# Fitting a minibinder to a cyanobacterial nucleotidyltransferase

This site on a nucleotidyltransferase from Cyanobacteriota poses a problem of mixed chemistry. Nonpolar side chains lie among aspartates, glutamates and arginines, so a binder has to cover greasy patches without stranding charged groups away from water.

Target sequence: MLRDIESLIDIERASARILRFSRDIEQTELVTNDEKLAAILYQITIIGEATKRLSMEFRQQHPEIPWRSLAGMRDIIVHEYDQVDLDIVWDVIKYEIPQLLRQIEPLLMDSNPNESH

Starting minibinder, 87 residues: QRRNFTPRQRELLRAAMKQFKRAVYWGERRGEDAEESMERLVREARRRVGDRRLLRNILLEIWDHARGFLEPDNPNLDGLLEAIERL

A model of the two together, with the target as the first chain:
Amino acid sequence: MLRDIESLIDIERASARILRFSRDIEQTELVTNDEKLAAILYQITIIGEATKRLSMEFRQQHPEIPWRSLAGMRDIIVHEYDQVDLDIVWDVIKYEIPQLLRQIEPLLMDSNPNESH
Amino acid sequence: QRRNFTPRQRELLRAAMKQFKRAVYWGERRGEDAEESMERLVREARRRVGDRRLLRNILLEIWDHARGFLEPDNPNLDGLLEAIERL
Repeated sequence: MLRDIESLIDIERASARILRFSRDIEQTELVTNDEKLAAILYQITIIGEATKRLSMEFRQQHPEIPWRSLAGMRDIIVHEYDQVDLDIVWDVIKYEIPQLLRQIEPLLMDSNPNESH
Repeated sequence: QRRNFTPRQRELLRAAMKQFKRAVYWGERRGEDAEESMERLVREARRRVGDRRLLRNILLEIWDHARGFLEPDNPNLDGLLEAIERL
């Protein structure tokens, strides 16, 4: 409820940061730019942490969002940072994150405290 | 650490664990269900580990480790266990 809204805000903010950090990059830059990669990985872990804080009820109401993959990516990054698959990080940046933002933005608008139901 | 694996077998375990983690992400992205993803994982692992008993033990270790950090209802856990049973 209120905690789910806070978690969604964290996901939205981290997703927006990933898009800014990765604007106009090529995939090879993930290999050659350690600072940018580290910043992106940190934001992916923020998304995974926030996903784990979401209630099971909320996640079950939105099965189109790949909650298990998002949470699993955090666990992989935290446990084996130097073994992270950069092809996966690239797919997250270019495909998963833009889709995730489109999926969660309506959920944040529906949580407007001034709406009556 | 347990002494269940030799250093070479630990290397095979690490490689298989990497492929399991890839399947956790790419399976959903490919539209595969967990059973399909885990069957493909086992087929790929058999190319690297010819001894069926060793392969089974490696996959069981992966399954046991994954229970420690994946959510309990992640279908890849059951999918992996089912694929191991078919070995």

The starting binder meets the target mainly through its helix 1, which faces the target's nonpolar I76, I88 and V92 and acidic E80, D85, D91 and E96. Every complex described here is a computed model, and every binding outcome is a prediction drawn from such models.

## Step 1: V24K

Binder V24, in helix 1, hydrogen-bonds through its backbone to target S69. Relative to the starting design, would V24K be expected to raise or lower binding?

Result: Lower it, most likely, and by a lot. The variant cannot be placed reliably on the target. A long, charged side chain may be hard to accommodate here, and V24 stays.

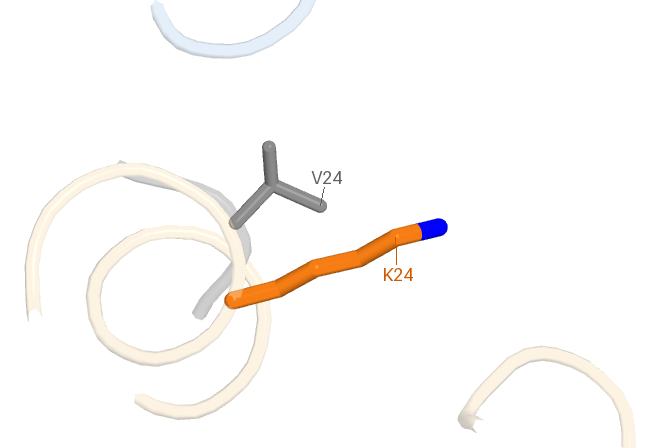
V24K, with the old side chain gray and the new one orange; target residues, otherwise blue, are too distant to be drawn. The close-ups each come from a single predicted structure, whose polar contacts are dashed; the description keeps to bonds found in a majority of the models.

## Step 2: H65R

Binder H65, in helix 3, has no lasting contact with the target. Is H65R a neutral change as far as predicted binding goes?

Result: No, it is predicted to be highly beneficial, and this becomes the best design so far. R65 also lacks a steady partner, but the pose shifts. Binder R14 takes over from K21 in a salt bridge with target E80, binder K18 meets target H79, and K21 hydrogen-bonds to the backbone of target D75. Some packing against target I88 and P66 is lost. The benefit may be indirect, with added positive charge suiting an acidic surface.

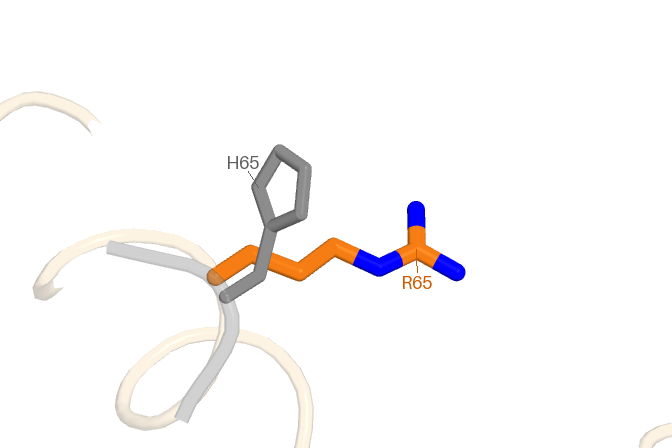
H65R, with no target residue near enough to draw.

## Step 3: R29H

Binder R29, in helix 1, forms a salt bridge with target E96. Does predicted binding survive R29H intact?

Result: Yes, it is modelled as about the same. H29 hydrogen-bonds to E96, which may compensate for the lost salt bridge. The mutation is not carried forward.

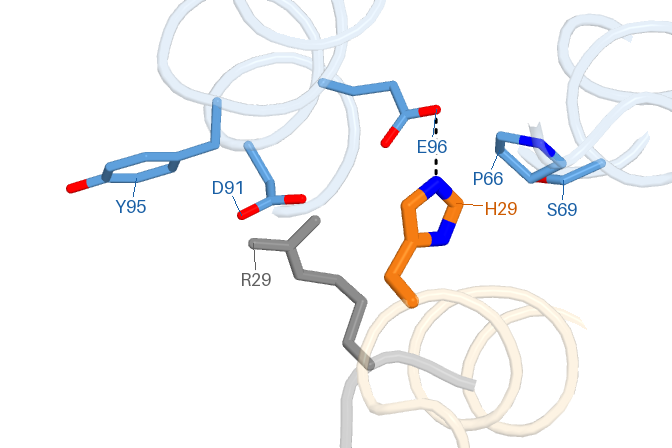
R29H with target P66, S69, D91, Y95 and E96.

## Step 4: L70Y

Binder L70, in a loop, only grazes target I76. Relative to the best design so far, would L70Y be expected to raise or lower binding?

Result: Lower it sharply, the prediction says. Y70 rests against target G72 and I76, while binder E71 loses contact with target R68. The bulky ring may gain its contacts by displacing the loop. L70 stays.

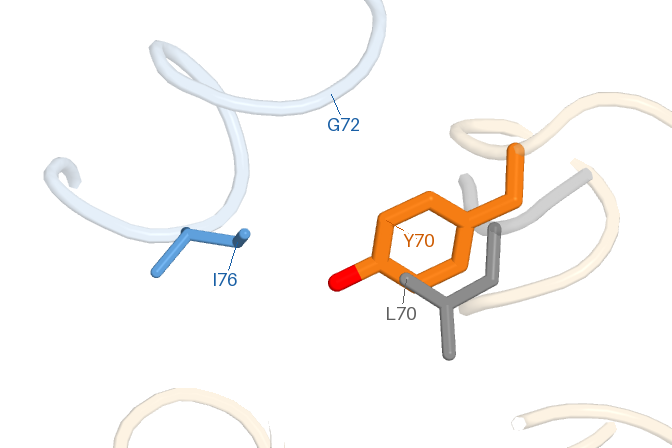
L70Y with target G72 and I76.

## Step 5: K21Y

Binder K21, in helix 1, hydrogen-bonds to the target backbone at D75 and V78 and lies against I76 and H79. Is K21Y neutral for predicted binding?

Result: No, it is predicted to be very detrimental, and no dependable complex emerges. Tyrosine probably cannot replace a flexible chain whose ammonium tip reaches backbone carbonyls. K21 stays.

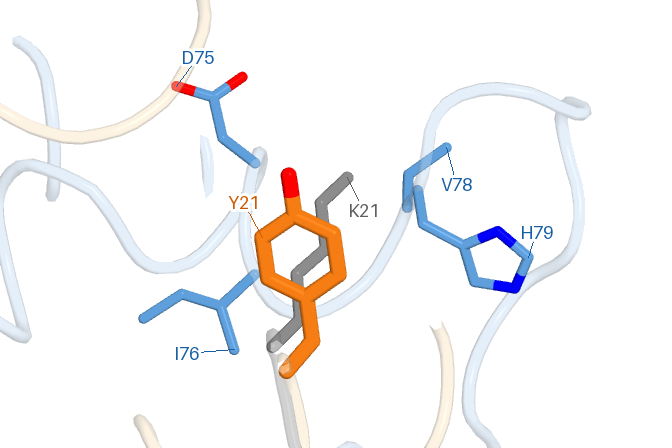
K21Y with target D75, I76, V78 and H79.

## Step 6: R29Y

Binder R29 still pairs with target E96. Does modelled binding survive R29Y intact?

Result: No, it is predicted to weaken greatly. Y29 merely brushes target Y95, and binder D73 loses a salt bridge with target R68. Unlike histidine, tyrosine makes no bond to E96, which may explain the difference. R29 is retained.

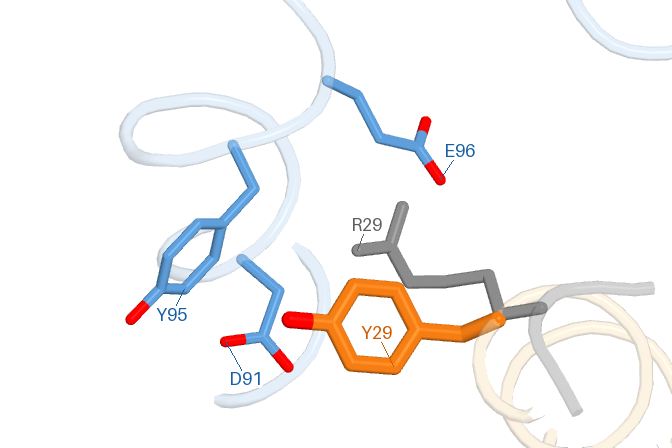
R29Y with target D91, Y95 and E96.

## Step 7: K18V

Binder K18, in helix 1, leans on target H79. Would K18V be expected to raise or lower binding compared with the best design so far?

Result: Raise it, most likely, and K18V joins H65R in the best design so far. V18 touches the same histidine, so the contacts alone do not explain the gain. A compact nonpolar side chain may make that contact with less loss of flexibility.

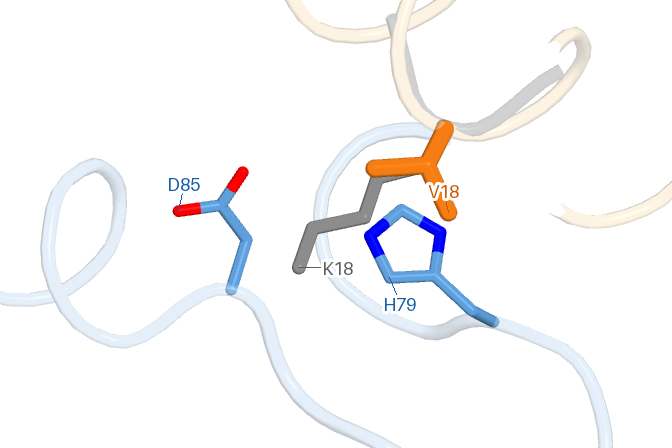
K18V with target H79 and D85.

## Step 8: E28G

Binder E28, in helix 1, now makes only glancing contact with target P66 and S69. Is E28G a neutral change for predicted binding?

Result: No, the computed effect is severely detrimental, and the binder's placement becomes uncertain. Such light contacts hardly account for this. Glycine favors helices poorly, so it may destabilize the main binding helix. E28 stays.

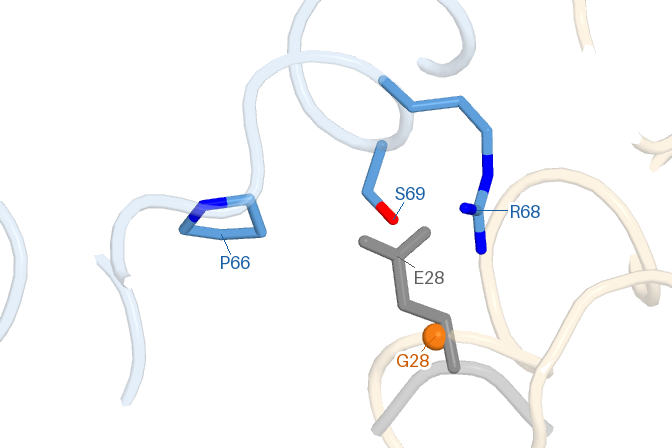
E28G with target P66, R68 and S69.

## Step 9: W26F

Binder W26, in helix 1, sits against target I88 and D91. Does predicted binding come through W26F intact?

Result: No, it is expected to weaken greatly. F26 touches the same residues and binder P75 meets target R68, but binder R14 loses its bonds to target E80 and Y81, and binder R29 loses a salt bridge to D91. The smaller ring may seat the helix differently. W26 stays.

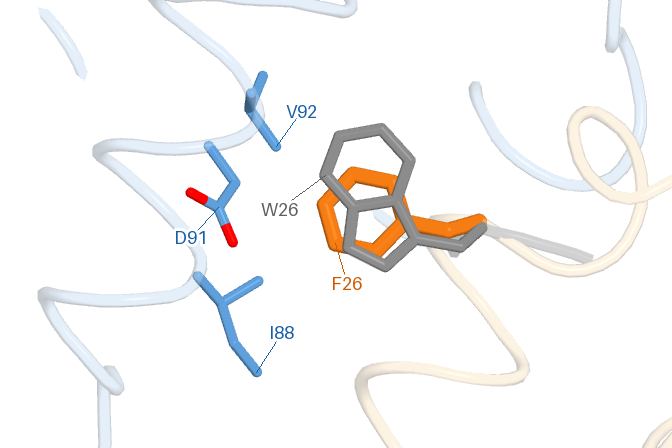
W26F with target I88, D91 and V92, the old binder laid onto the new pose.

## Step 10: F69S

Binder F69, in helix 3, lies against target D75. Relative to the best design so far, would F69S be expected to raise or lower binding?

Result: Lower it, most likely. S69 still touches D75, and binder P75 gains contact with target R68. Serine presumably covers less of the target than the ring does. F69 is kept.

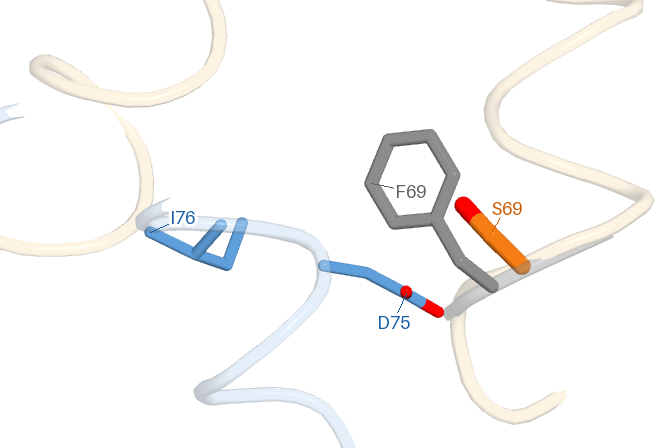
F69S with target D75 and I76.

## Step 11: W26K

The indole ring of binder W26 contacts target I88 and D91. Is W26K neutral as far as modelled binding goes?

Result: No, it is predicted to be detrimental. K26 finds no stable partner despite the acids nearby. Binder R22 gains a salt bridge with target D87, while binder E71 loses its packing against target R68 and A71. Added charge apparently cannot replace the ring's surface, and the mutation is dropped.

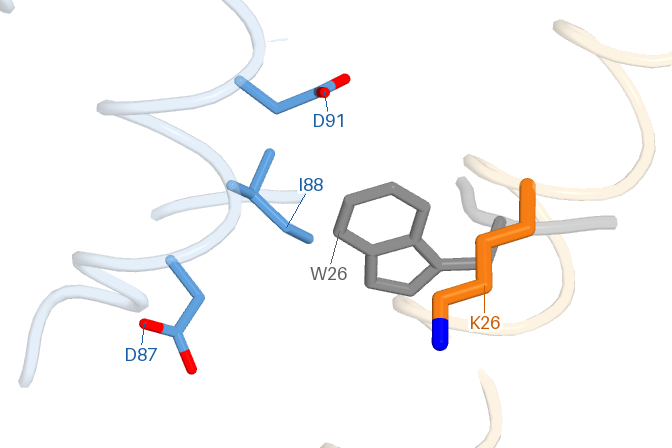
W26K with target D87, I88 and D91.

## Step 12: R29D

In the best design so far, binder R29 forms salt bridges with target D91 and E96. Does predicted binding survive R29D intact?

Result: No, it falls steeply in the prediction, with no trustworthy binding arrangement. Aspartate would bring negative charge toward those carboxylates, so repulsion is a likely cause. R29 stays.

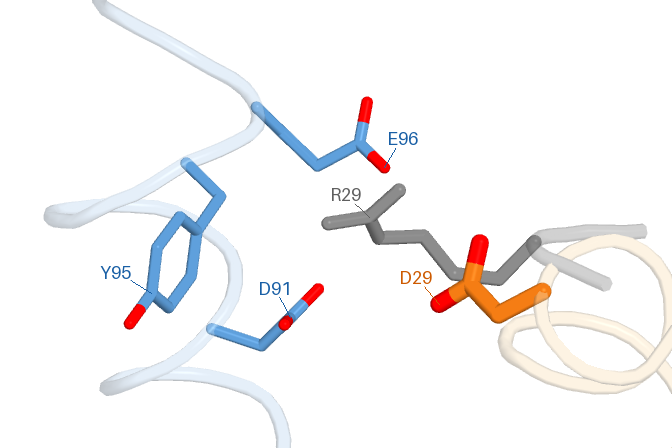
R29D with target D91, Y95 and E96, the variant laid onto the earlier design's pose.

## Step 13: W26Y

Binder W26 remains against target I88 and D91. Would W26Y be expected to raise or lower binding relative to the best design so far?

Result: Lower it, most likely. Y26 touches I88 and hydrogen-bonds to D91, but binder Y25 gives up D91 for a hydrogen bond to target E96, and binder R14 loses its hydrogen bond to target Y81. The new bond seems to come at the expense of an existing network. W26 is kept.

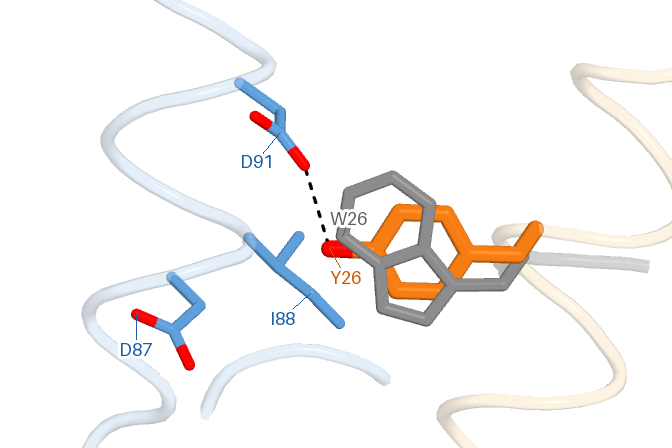
W26Y with target D87, I88 and D91.

## Step 14: N4V

Binder N4, in a loop near the amino terminus, makes no consistent target contact. Is N4V neutral for predicted binding?

Result: Yes, it is modelled as roughly neutral. V4 does not engage the target either, which probably explains the tolerance, although binder R14 trades its bonds to target E80 and Y81 for a hydrogen bond to Q83. The mutation is not adopted.

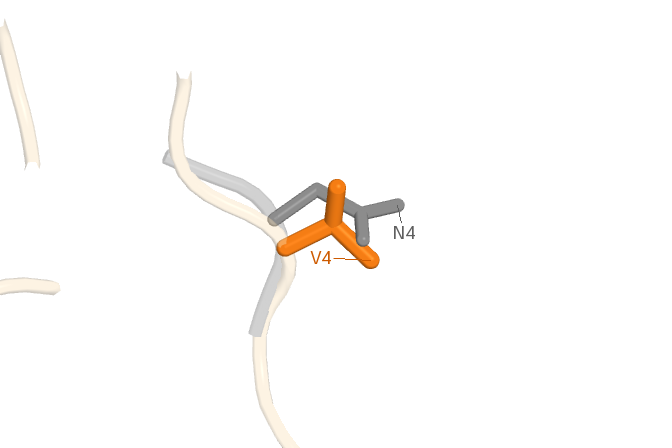
N4V, with no target residue near enough to draw.

## Step 15: K21W

Binder K21 runs along target I76 and H79 and bonds to the backbone of D75 and V78. Does modelled binding survive K21W intact?

Result: No, a large loss is predicted, and the binder has no well-defined position on the target. Like tyrosine, tryptophan is probably too bulky and rigid to reproduce lysine's hydrogen bonds. K21 stays.

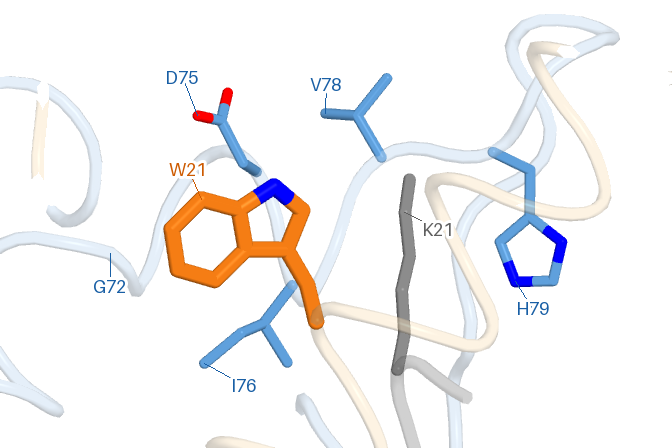
K21W with target G72, D75, I76, V78 and H79.

## Step 16: V24F

Binder V24 now nestles against target I76. Relative to the best design so far, would V24F be expected to raise or lower binding?

Result: Lower it, most likely. F24 reaches target S69 as well as I76, but binder E71 loses target R68 and A71, and binder R14 loses its hydrogen bond to target Y81. Together with V24K, this suggests that room here is limited. V24 is retained.

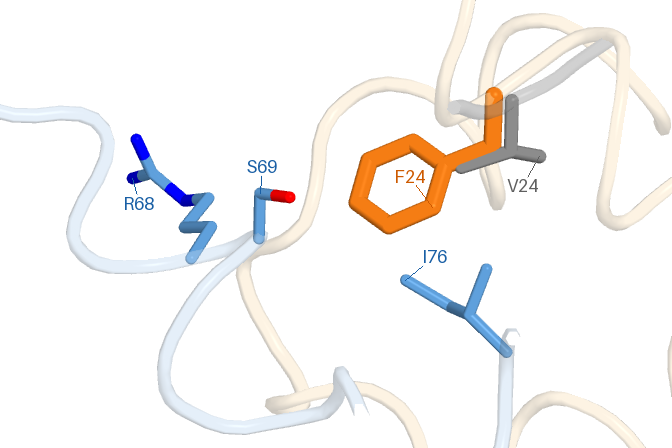
V24F with target R68, S69 and I76.

## Step 17: F69D

Binder F69 sets its uncharged ring beside target D75. Is F69D a neutral change as far as predicted binding goes?

Result: No, it is expected to be detrimental. D69 still touches D75, bringing like charges together, and binder L70 gains contact with target I76. Repulsion may contribute, but uncharged serine also loses ground, so the missing ring may be the shared cause. F69 stays.

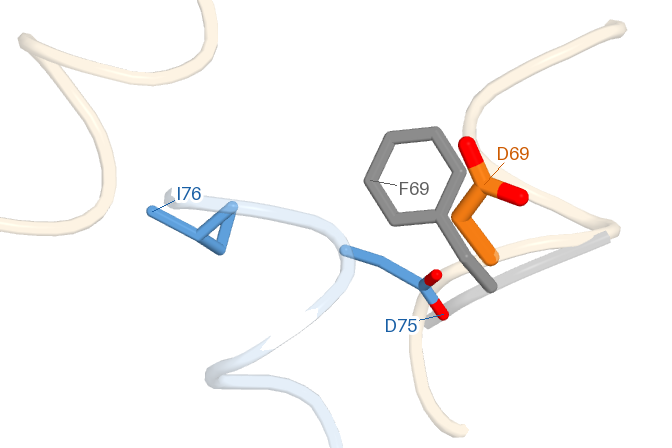
F69D with target D75 and I76.

## The best design and what the target wants

The best design overall carries H65R and K18V. It is predicted to bind far better than the start, and its interface is modelled with confidence.

Final sequence: QRRNFTPRQRELLRAAMVQFKRAVYWGERRGEDAEESMERLVREARRRVGDRRLLRNILLEIWDRARGFLEPDNPNLDGLLEAIERL

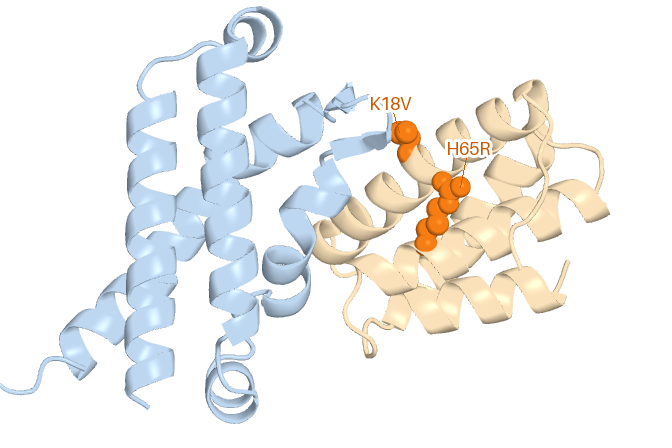
The final complex, with the target pale blue, the binder pale orange and the side chains changed by H65R and K18V as orange spheres.

The predictions favor an interface carried by binder helix 1. They prefer lysine at position 21 for the target backbone at D75 and V78, compact valines at 18 and 24 against target H79 and I76, and tryptophan at 26 over target I88 and D91. Position 29 appears to need a partner for target E96, with arginine and histidine doing about equally well. Binder R14, R22 and Y25 also engage the target, including E80, D85 and D91 respectively, though no mutation tests them.

In binder helix 3, the predictions favor phenylalanine at 69 and arginine at 65. R65 forms a salt bridge with target E80 in the final model, although its benefit appears before that contact does.

They disfavor aromatic rings at binder position 21, larger side chains at 24, glycine at 28, aspartate or tyrosine at 29, small polar residues at 69 and tyrosine at 70. Even phenylalanine and tyrosine fall short of tryptophan at 26. In these models, a new contact is often outweighed by what the mutation seems to disturb elsewhere.